Side-chain changes in a nanobody against a DUF5675 domain-containing protein

Target sequence: MIRDEIHSGCILSTLTVKGATFQILERPWLDNRPKVSCIPAGVYEATFLERSSSGKYKNVYWLQDVPDRTGILIHNGNIVTHTQGCLLIGDRRGWLSGKPAVLNSRSALHVFTELLNREPLRLTIQGEH

Starting nanobody sequence: QVQLQESGGGLVQAGGSLRLSCAGSGRTSSIKTVAWFRQAPGKEREFVSSIGLSSGRTVYRDSVKGRFTIARDNAANAVYLQMNSLKPEDTAVYYCAADVAYTPDDYWGQGTQVTVSS

The two are predicted to dock like this:
């Protein structure tokens, strides 16, 4: 995953896995502050999570051992207000209500989870921070 | 589950000090990070400070750096926010939040009012 489009209000990234390409939206870098910052660049293990304890998240990937963070998921969403530091997945970049966005997020998440066969993955994040 | 309760809010004159406490109950051994947020009326909730309970790493909003100190109190199973040199712009409801190891869901306290008079 390469952070390749930096905005003051969000980060857009290209994610390549098994020859397929996805688009990721994150919050800006704010010194790894909980709930407002993207996570540090690095290598993360992620596991498939069928359902969170609250039931709010279903069929998502959960990043492990993020420095001073928990609850970092790859899940559906379109714009920065839909995340507190998670990775929002889409199949293309666009604009919604004048904000940078990832599009077709629910479909992209489904394709992503099917491509991985719900197996654990190793995510490399490169770029700002 | 985890429950959080803030305390220590109140009315103080500018230049004064307050100490907020975030007491945890339930599965508190699973808490990895505690953060303080604040929200003034008509404004968005904003980050104030955080502490990683394993790493000890602290982070501060620039406007509070040098005035506020976050620390853990292991004996009380709590995290506190020492607020010195208070200014009227620090007036807000202060919330603590926790991230835990067993779920991606987060936990929030109910908030405590801090009012700084000029």
């Amino acid at each position: 995953m390469i952070r390749d489009e930096i905005h003051s209000g969000c980060i857009l990234s290209t994610l390549t896995v098994k020859g397929a390409t996805f688009q990721i939206l994150e919050r800006p870098w704010l010194d790894n502050r909980p709930k407002v910052s993207c996570i540090p660049a690095g290598v993360y293990e992620a596991t498939f999570l069928e359902r969170s304890s609250s039931g709010k998240y279903k069929n998502v990937y959960w990043l492990q051992d993020v420095p001073d963070r928990t609850g970092i998921l790859i899940h559906n969403g379109n714009i920065v207000t839909h995340t507190q530091g998670c990775l929002l997945i889409g199949d293309r970049r666009g604009w919604l209500s004048g904000k940078p966005a990832v599009l077709n997020s629910r479909s992209a998440l489904h394709v992503f989870t099917e491509l991985l066969n719900r197996e654990p993955l190793r995510l490399t994040i490169q770029g700002e921070h | 589950q985890v429950q959080l309760q803030e305390s220590g809010g109140g009315l103080v004159q500018a230049g004064g000090s307050l100490r907020l406490s975030c007491a945890g109950s339930g599965r508190t051994s699973s808490i990895k990070t505690v953060a303080w947020f604040r929200q003034a009326p008509g404004k968005e909730r904003e980050f104030v400070s955080s502490i990683g309970l394993s790493s000890g790493r602290t982070v501060y909003r620039d406007s509070v750096k040098g005035r506020f100190t976050i620390a853990r109190d292991n004996a009380a199973n709590a995290v506190y926010l020492q607020m010195n040199s208070l200014k009227p712009e620090d007036t807000a409801v202060y919330y603590c939040a926790a991230d835990v190891a067993y779920t991606p869901d987060d936990y929030w306290g109910q908030g405590t009012q801090v009012t700084v008079s000029s």

The site on this DUF5675 domain-containing protein consisted mostly of loops, around target residues Arg33 to Lys35, Ser52 to Ser54 and Asp68 to Gly71, with Leu49, Trp62 and Leu73 contributed by strands. Both chains are numbered sequentially, without an antibody scheme. All structures and binding effects here were computed, not measured, and are at best informed guesses.

The first mutant, D99S, replaced a CDR3 aspartate that formed a salt bridge with target Lys35 and rested against target Thr70. It was predicted to bind worse than the starting design. The model could not place it reliably, plausibly because serine has no charge to offer the lysine.

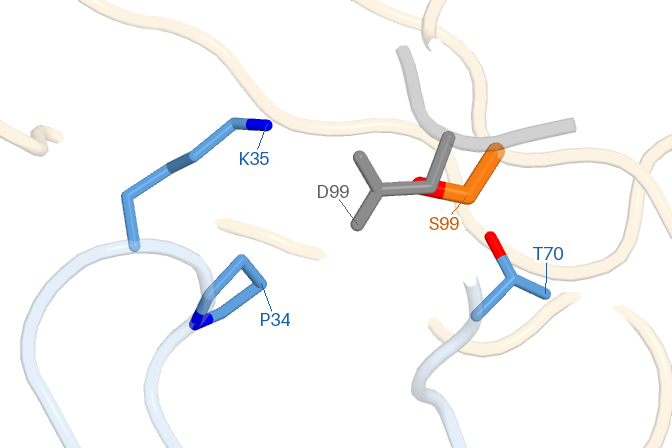
D99S near target Pro34, Lys35 and Thr70, with the old side chain gray, the new one orange and target residues blue. Here and below, any dashes link polar atoms that lie close in one sampled model; a bond that most other predictions lack is treated as absent in the text.

S55P/D99S combined that change with replacement of CDR2 Ser55, a hydrogen-bond partner of target Asp68. This too was a poorer predicted binder than the start, and its position was uncertain. Proline lacks the hydroxyl, but the loss of Asp99 could account for the result alone.

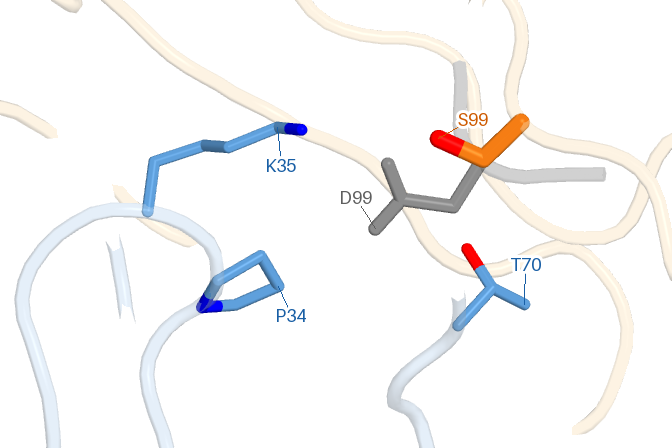
D99S in the double mutant, with target Pro34, Lys35 and Thr70.

V59N/D105L changed CDR2 Val59, which lay against target Arg33, and CDR3 Asp105, which hydrogen-bonded to target Ser53 and Ser54. The modelled interface deteriorated sharply, leaving no dependable arrangement. Leucine cannot make those hydrogen bonds and asparagine is a more polar packing partner, so either may have been responsible.

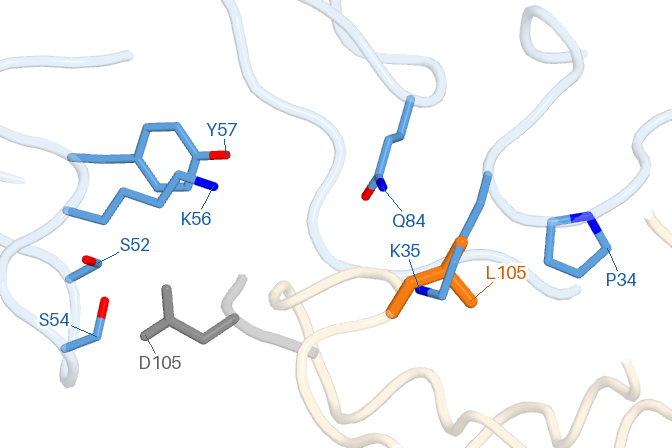
D105L laid onto the earlier pose, with target residues including Ser52, Ser54 and Tyr57.

Y102G removed a CDR3 tyrosine that only grazed target Trp62. It was expected to enhance affinity and became the current lead. Glycine was just as peripheral, but its neighbors shifted: Thr103 lost its hydrogen bond to target Ser53, Asp105 traded that serine's backbone for its side chain, and Pro104 left target Gly71. The contacts do not explain the gain, though glycine may have let the loop settle more comfortably.

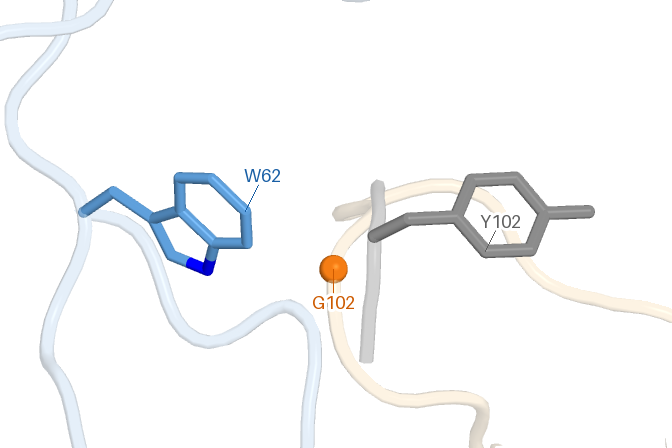
Y102G beside target Trp62.

D99E/P104T altered two CDR3 residues. In the current lead, Asp99 engaged target Lys35 and the Thr70 backbone, while Pro104 sat against target Leu49, Ser52, Tyr57, Trp62 and Leu73. The mutant was a better predicted binder, and both changes were carried forward alongside Gly102.

Glu99 kept the salt bridge, reached target Pro34 and added a hydrogen bond to the Thr70 side chain. Thr104 touched target Trp62 and Gly71 and hydrogen-bonded to Ser53, which Thr103 also regained, while Asp105 lost its bonds to both serine side chains. The longer acid and the new hydrogen-bonding groups at 104 may each have helped, but were not tested separately.

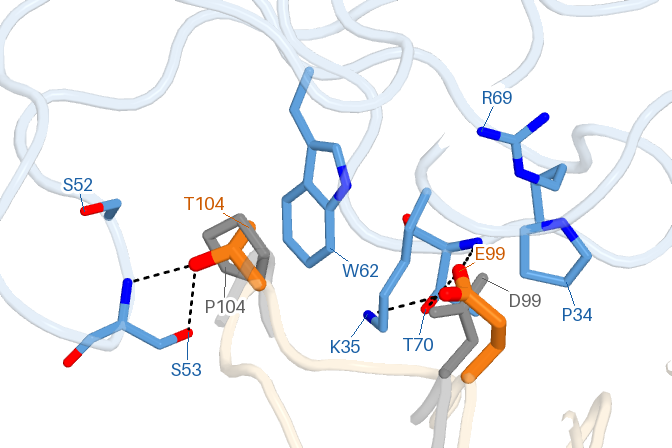
D99E/P104T with target residues including Pro34, Lys35, Ser53, Trp62 and Thr70.

K32H/T104S changed that new threonine, with its contacts around target Ser53 and Trp62, and CDR1 Lys32, which hydrogen-bonded to the backbone of target Val66 and Arg69. It was predicted to bind far worse, and no trustworthy complex emerged. Histidine lacks lysine's reach and serine lacks threonine's methyl group, and either loss could have mattered.

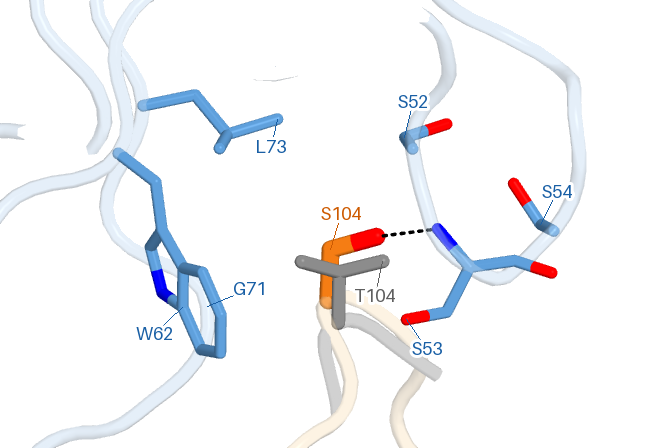
T104S with target Ser52 to Ser54, Trp62, Gly71 and Leu73.

E99N put an amide in place of the glutamate spanning target Pro34, Lys35 and Thr70. This was expected to reduce affinity greatly, and the binding mode became uncertain. Asparagine is about the size of the tolerated aspartate, which points to charge as the missing property.

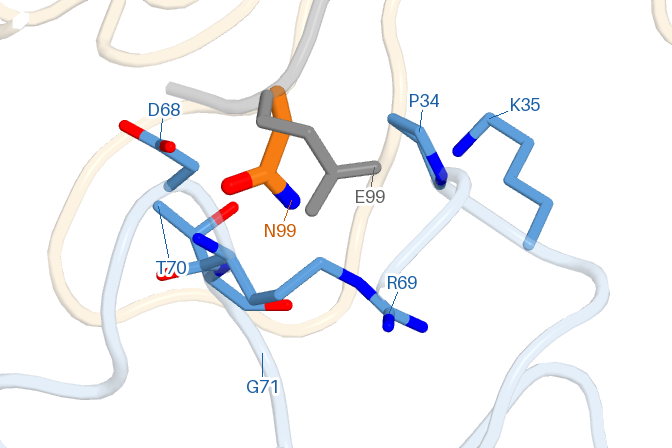
E99N laid onto the earlier pose, with target Pro34, Lys35 and Asp68 to Gly71.

R57M/D105Y replaced CDR2 Arg57, at the fringe of target Asn32 and Asp68, and Asp105, which now touched target Ser53 and bonded to the Ser54 backbone. The result was a much poorer predicted binder that could not be positioned with confidence. Tyrosine may fit the serine loop badly, or the arginine's charge may have been useful near the target aspartate.

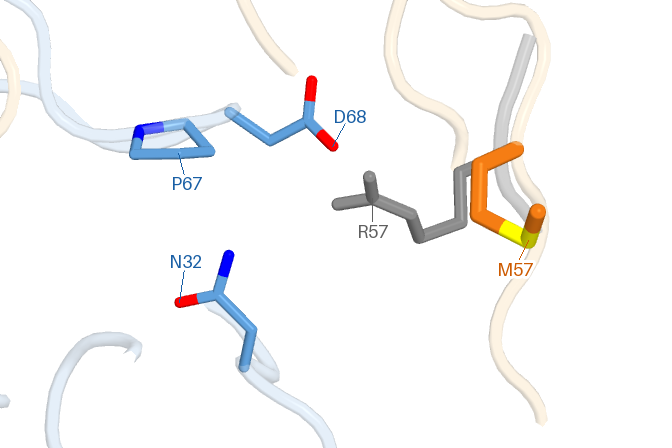
R57M laid onto the earlier pose, with target Asn32, Pro67 and Asp68.

E99T again exchanged the glutamate paired with target Lys35 and bonded to Thr70. The modelled interface deteriorated severely, with no reliable placement. Like serine and asparagine, threonine can hydrogen-bond but is neutral, reinforcing the inference that this position needs an acid.

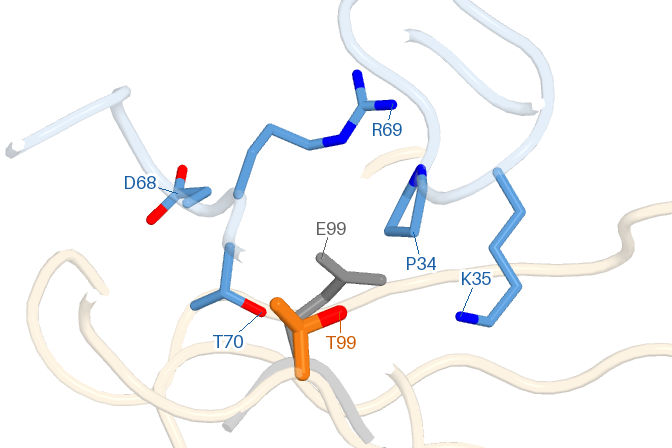
E99T laid onto the earlier pose, with target Pro34, Lys35 and Asp68 to Thr70.

T33R/V100T changed CDR1 Thr33, bonded to the backbone of target Asp68, and CDR3 Val100, whose own backbone bonded to target Thr70. It was predicted to bind much worse, and its orientation was unresolved. Threonine resembles valine in shape and could keep a backbone bond, so crowding by arginine is the more natural suspicion, though unproven.

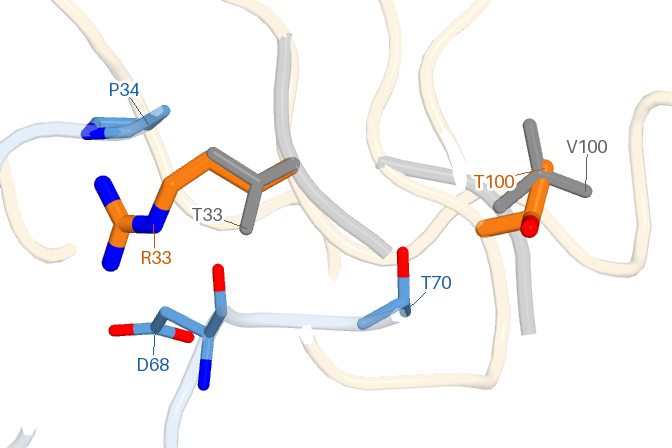
T33R/V100T laid onto the earlier pose, with target Pro34, Asp68 and Thr70.

A35E lengthened a CDR1 alanine that rested on target Pro34. The modelled interface improved, and this mutant became the current lead. Nanobody Glu35 kept the proline contact and gave target Lys35 another salt bridge. Asp105 regained a bond to target Ser53, while Thr104 lost bonds to that serine and Glu99 lost its bond to the Thr70 side chain. The extra charge pairing probably outweighed those losses.

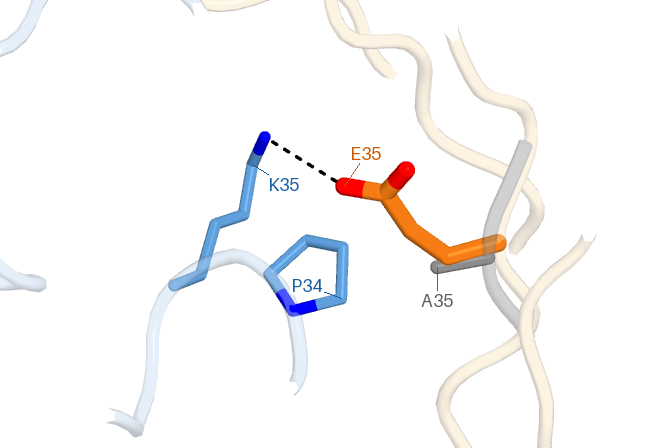
A35E with target Pro34 and Lys35.

T103R/T104S changed adjacent CDR3 threonines, the first bonded to target Ser53 and the second now packed against target Trp62, Gly71 and Leu73. It was expected to reduce affinity substantially. Arg103 hardly engaged the target, Ser104 made hydrogen bonds to Ser53 in place of the packing, and Asp105 lost its bond to that serine. New links from nanobody Arg57 to target Asp31 and from the Ala98 backbone to target Lys35 evidently did not compensate. Both the lost hydroxyl at 103 and the lost methyl at 104 may have contributed.

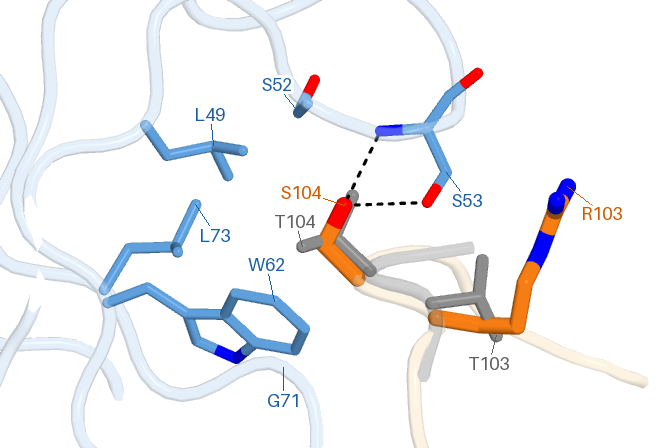
T103R/T104S with target Leu49, Ser52, Ser53, Trp62, Gly71 and Leu73.

E35W substituted tryptophan for the CDR1 glutamate contacting target Pro34 and Lys35. This was a far poorer predicted binder, without a well-defined complex. It removed the salt bridge and probably overfilled a space that had accommodated alanine and glutamate.

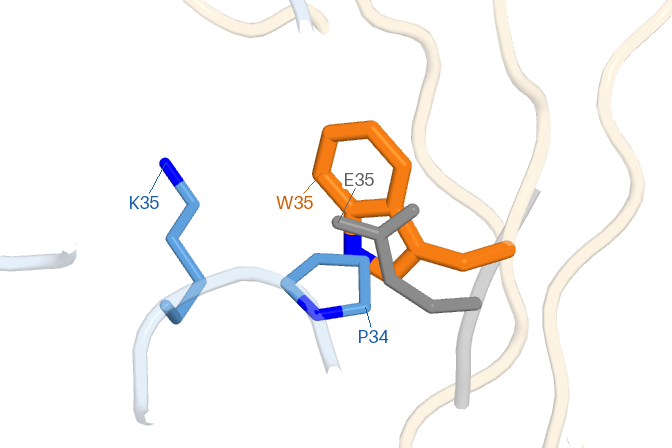
E35W with target Pro34 and Lys35.

T33Q/S55T changed the nanobody residues hydrogen-bonded to the backbone and side chain of target Asp68, respectively. The modelled interface deteriorated markedly. Gln33 merely leaned on the aspartate, Thr55 made no consistent contact, and nanobody Lys32 lost its backbone bonds to target Val66 and Arg69. Nanobody Arg57 gained a salt bridge to Asp68, and Ala97 and Ala98 met target Lys35, but the larger side chains, separately or together, seem to have disrupted a closely fitted network.

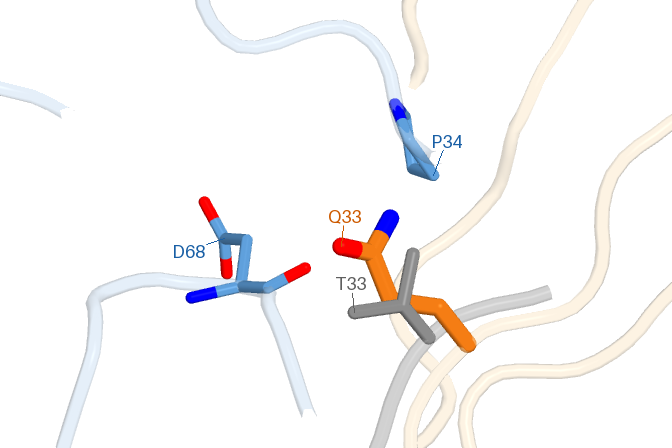
T33Q with target Pro34 and Asp68.

G52R/T103H replaced CDR2 Gly52, which just brushed target Asp68, and Thr103, bonded to target Ser53. It was predicted to bind far worse, and the model found no convincing placement. Arginine may not fit where glycine sat, or histidine may have disturbed the contact with the serine.

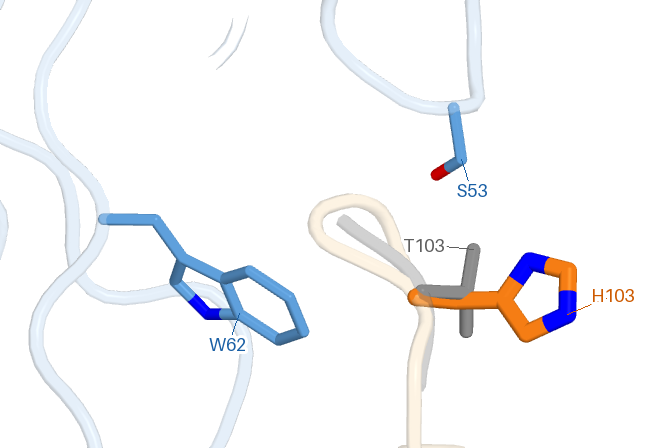
T103H with target Ser53 and Trp62.

The best design overall was A35E/D99E/Y102G/P104T, a far better predicted binder than the start, with a confidently modelled interface.

Final nanobody sequence: QVQLQESGGGLVQAGGSLRLSCAGSGRTSSIKTVEWFRQAPGKEREFVSSIGLSSGRTVYRDSVKGRFTIARDNAANAVYLQMNSLKPEDTAVYYCAAEVAGTTDDYWGQGTQVTVSS

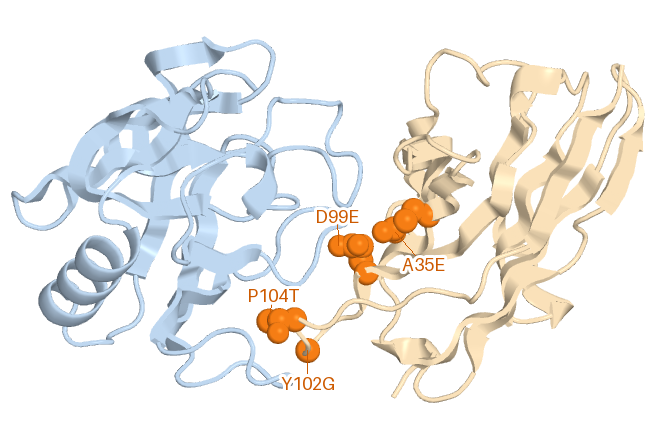
The final complex, with the target pale blue, the nanobody pale orange and side chains differing from the start as orange spheres.

The predictions most clearly favor acids at nanobody positions 35 and 99, pairing with target Lys35, while framework Phe37, Phe47 and Trp108 pack along the same target loop. Neutral residues at 99 and tryptophan at 35 are best avoided. At 102, glycine was preferred to tyrosine.

The remaining preferences rest on paired changes and are less certain. Around target Val66 to Thr70, the predictions favor keeping nanobody Lys32, small hydroxyl side chains at 33 and 55, and the backbone bond from Val100. At target Ser53 they favor the compact polar Thr103 and Asp105, with Thr104 covering target Trp62 and Leu73. Mutants that put bulky residues at 33, 52, 103 or 105, or trimmed 104 to serine, were all predicted to bind much worse.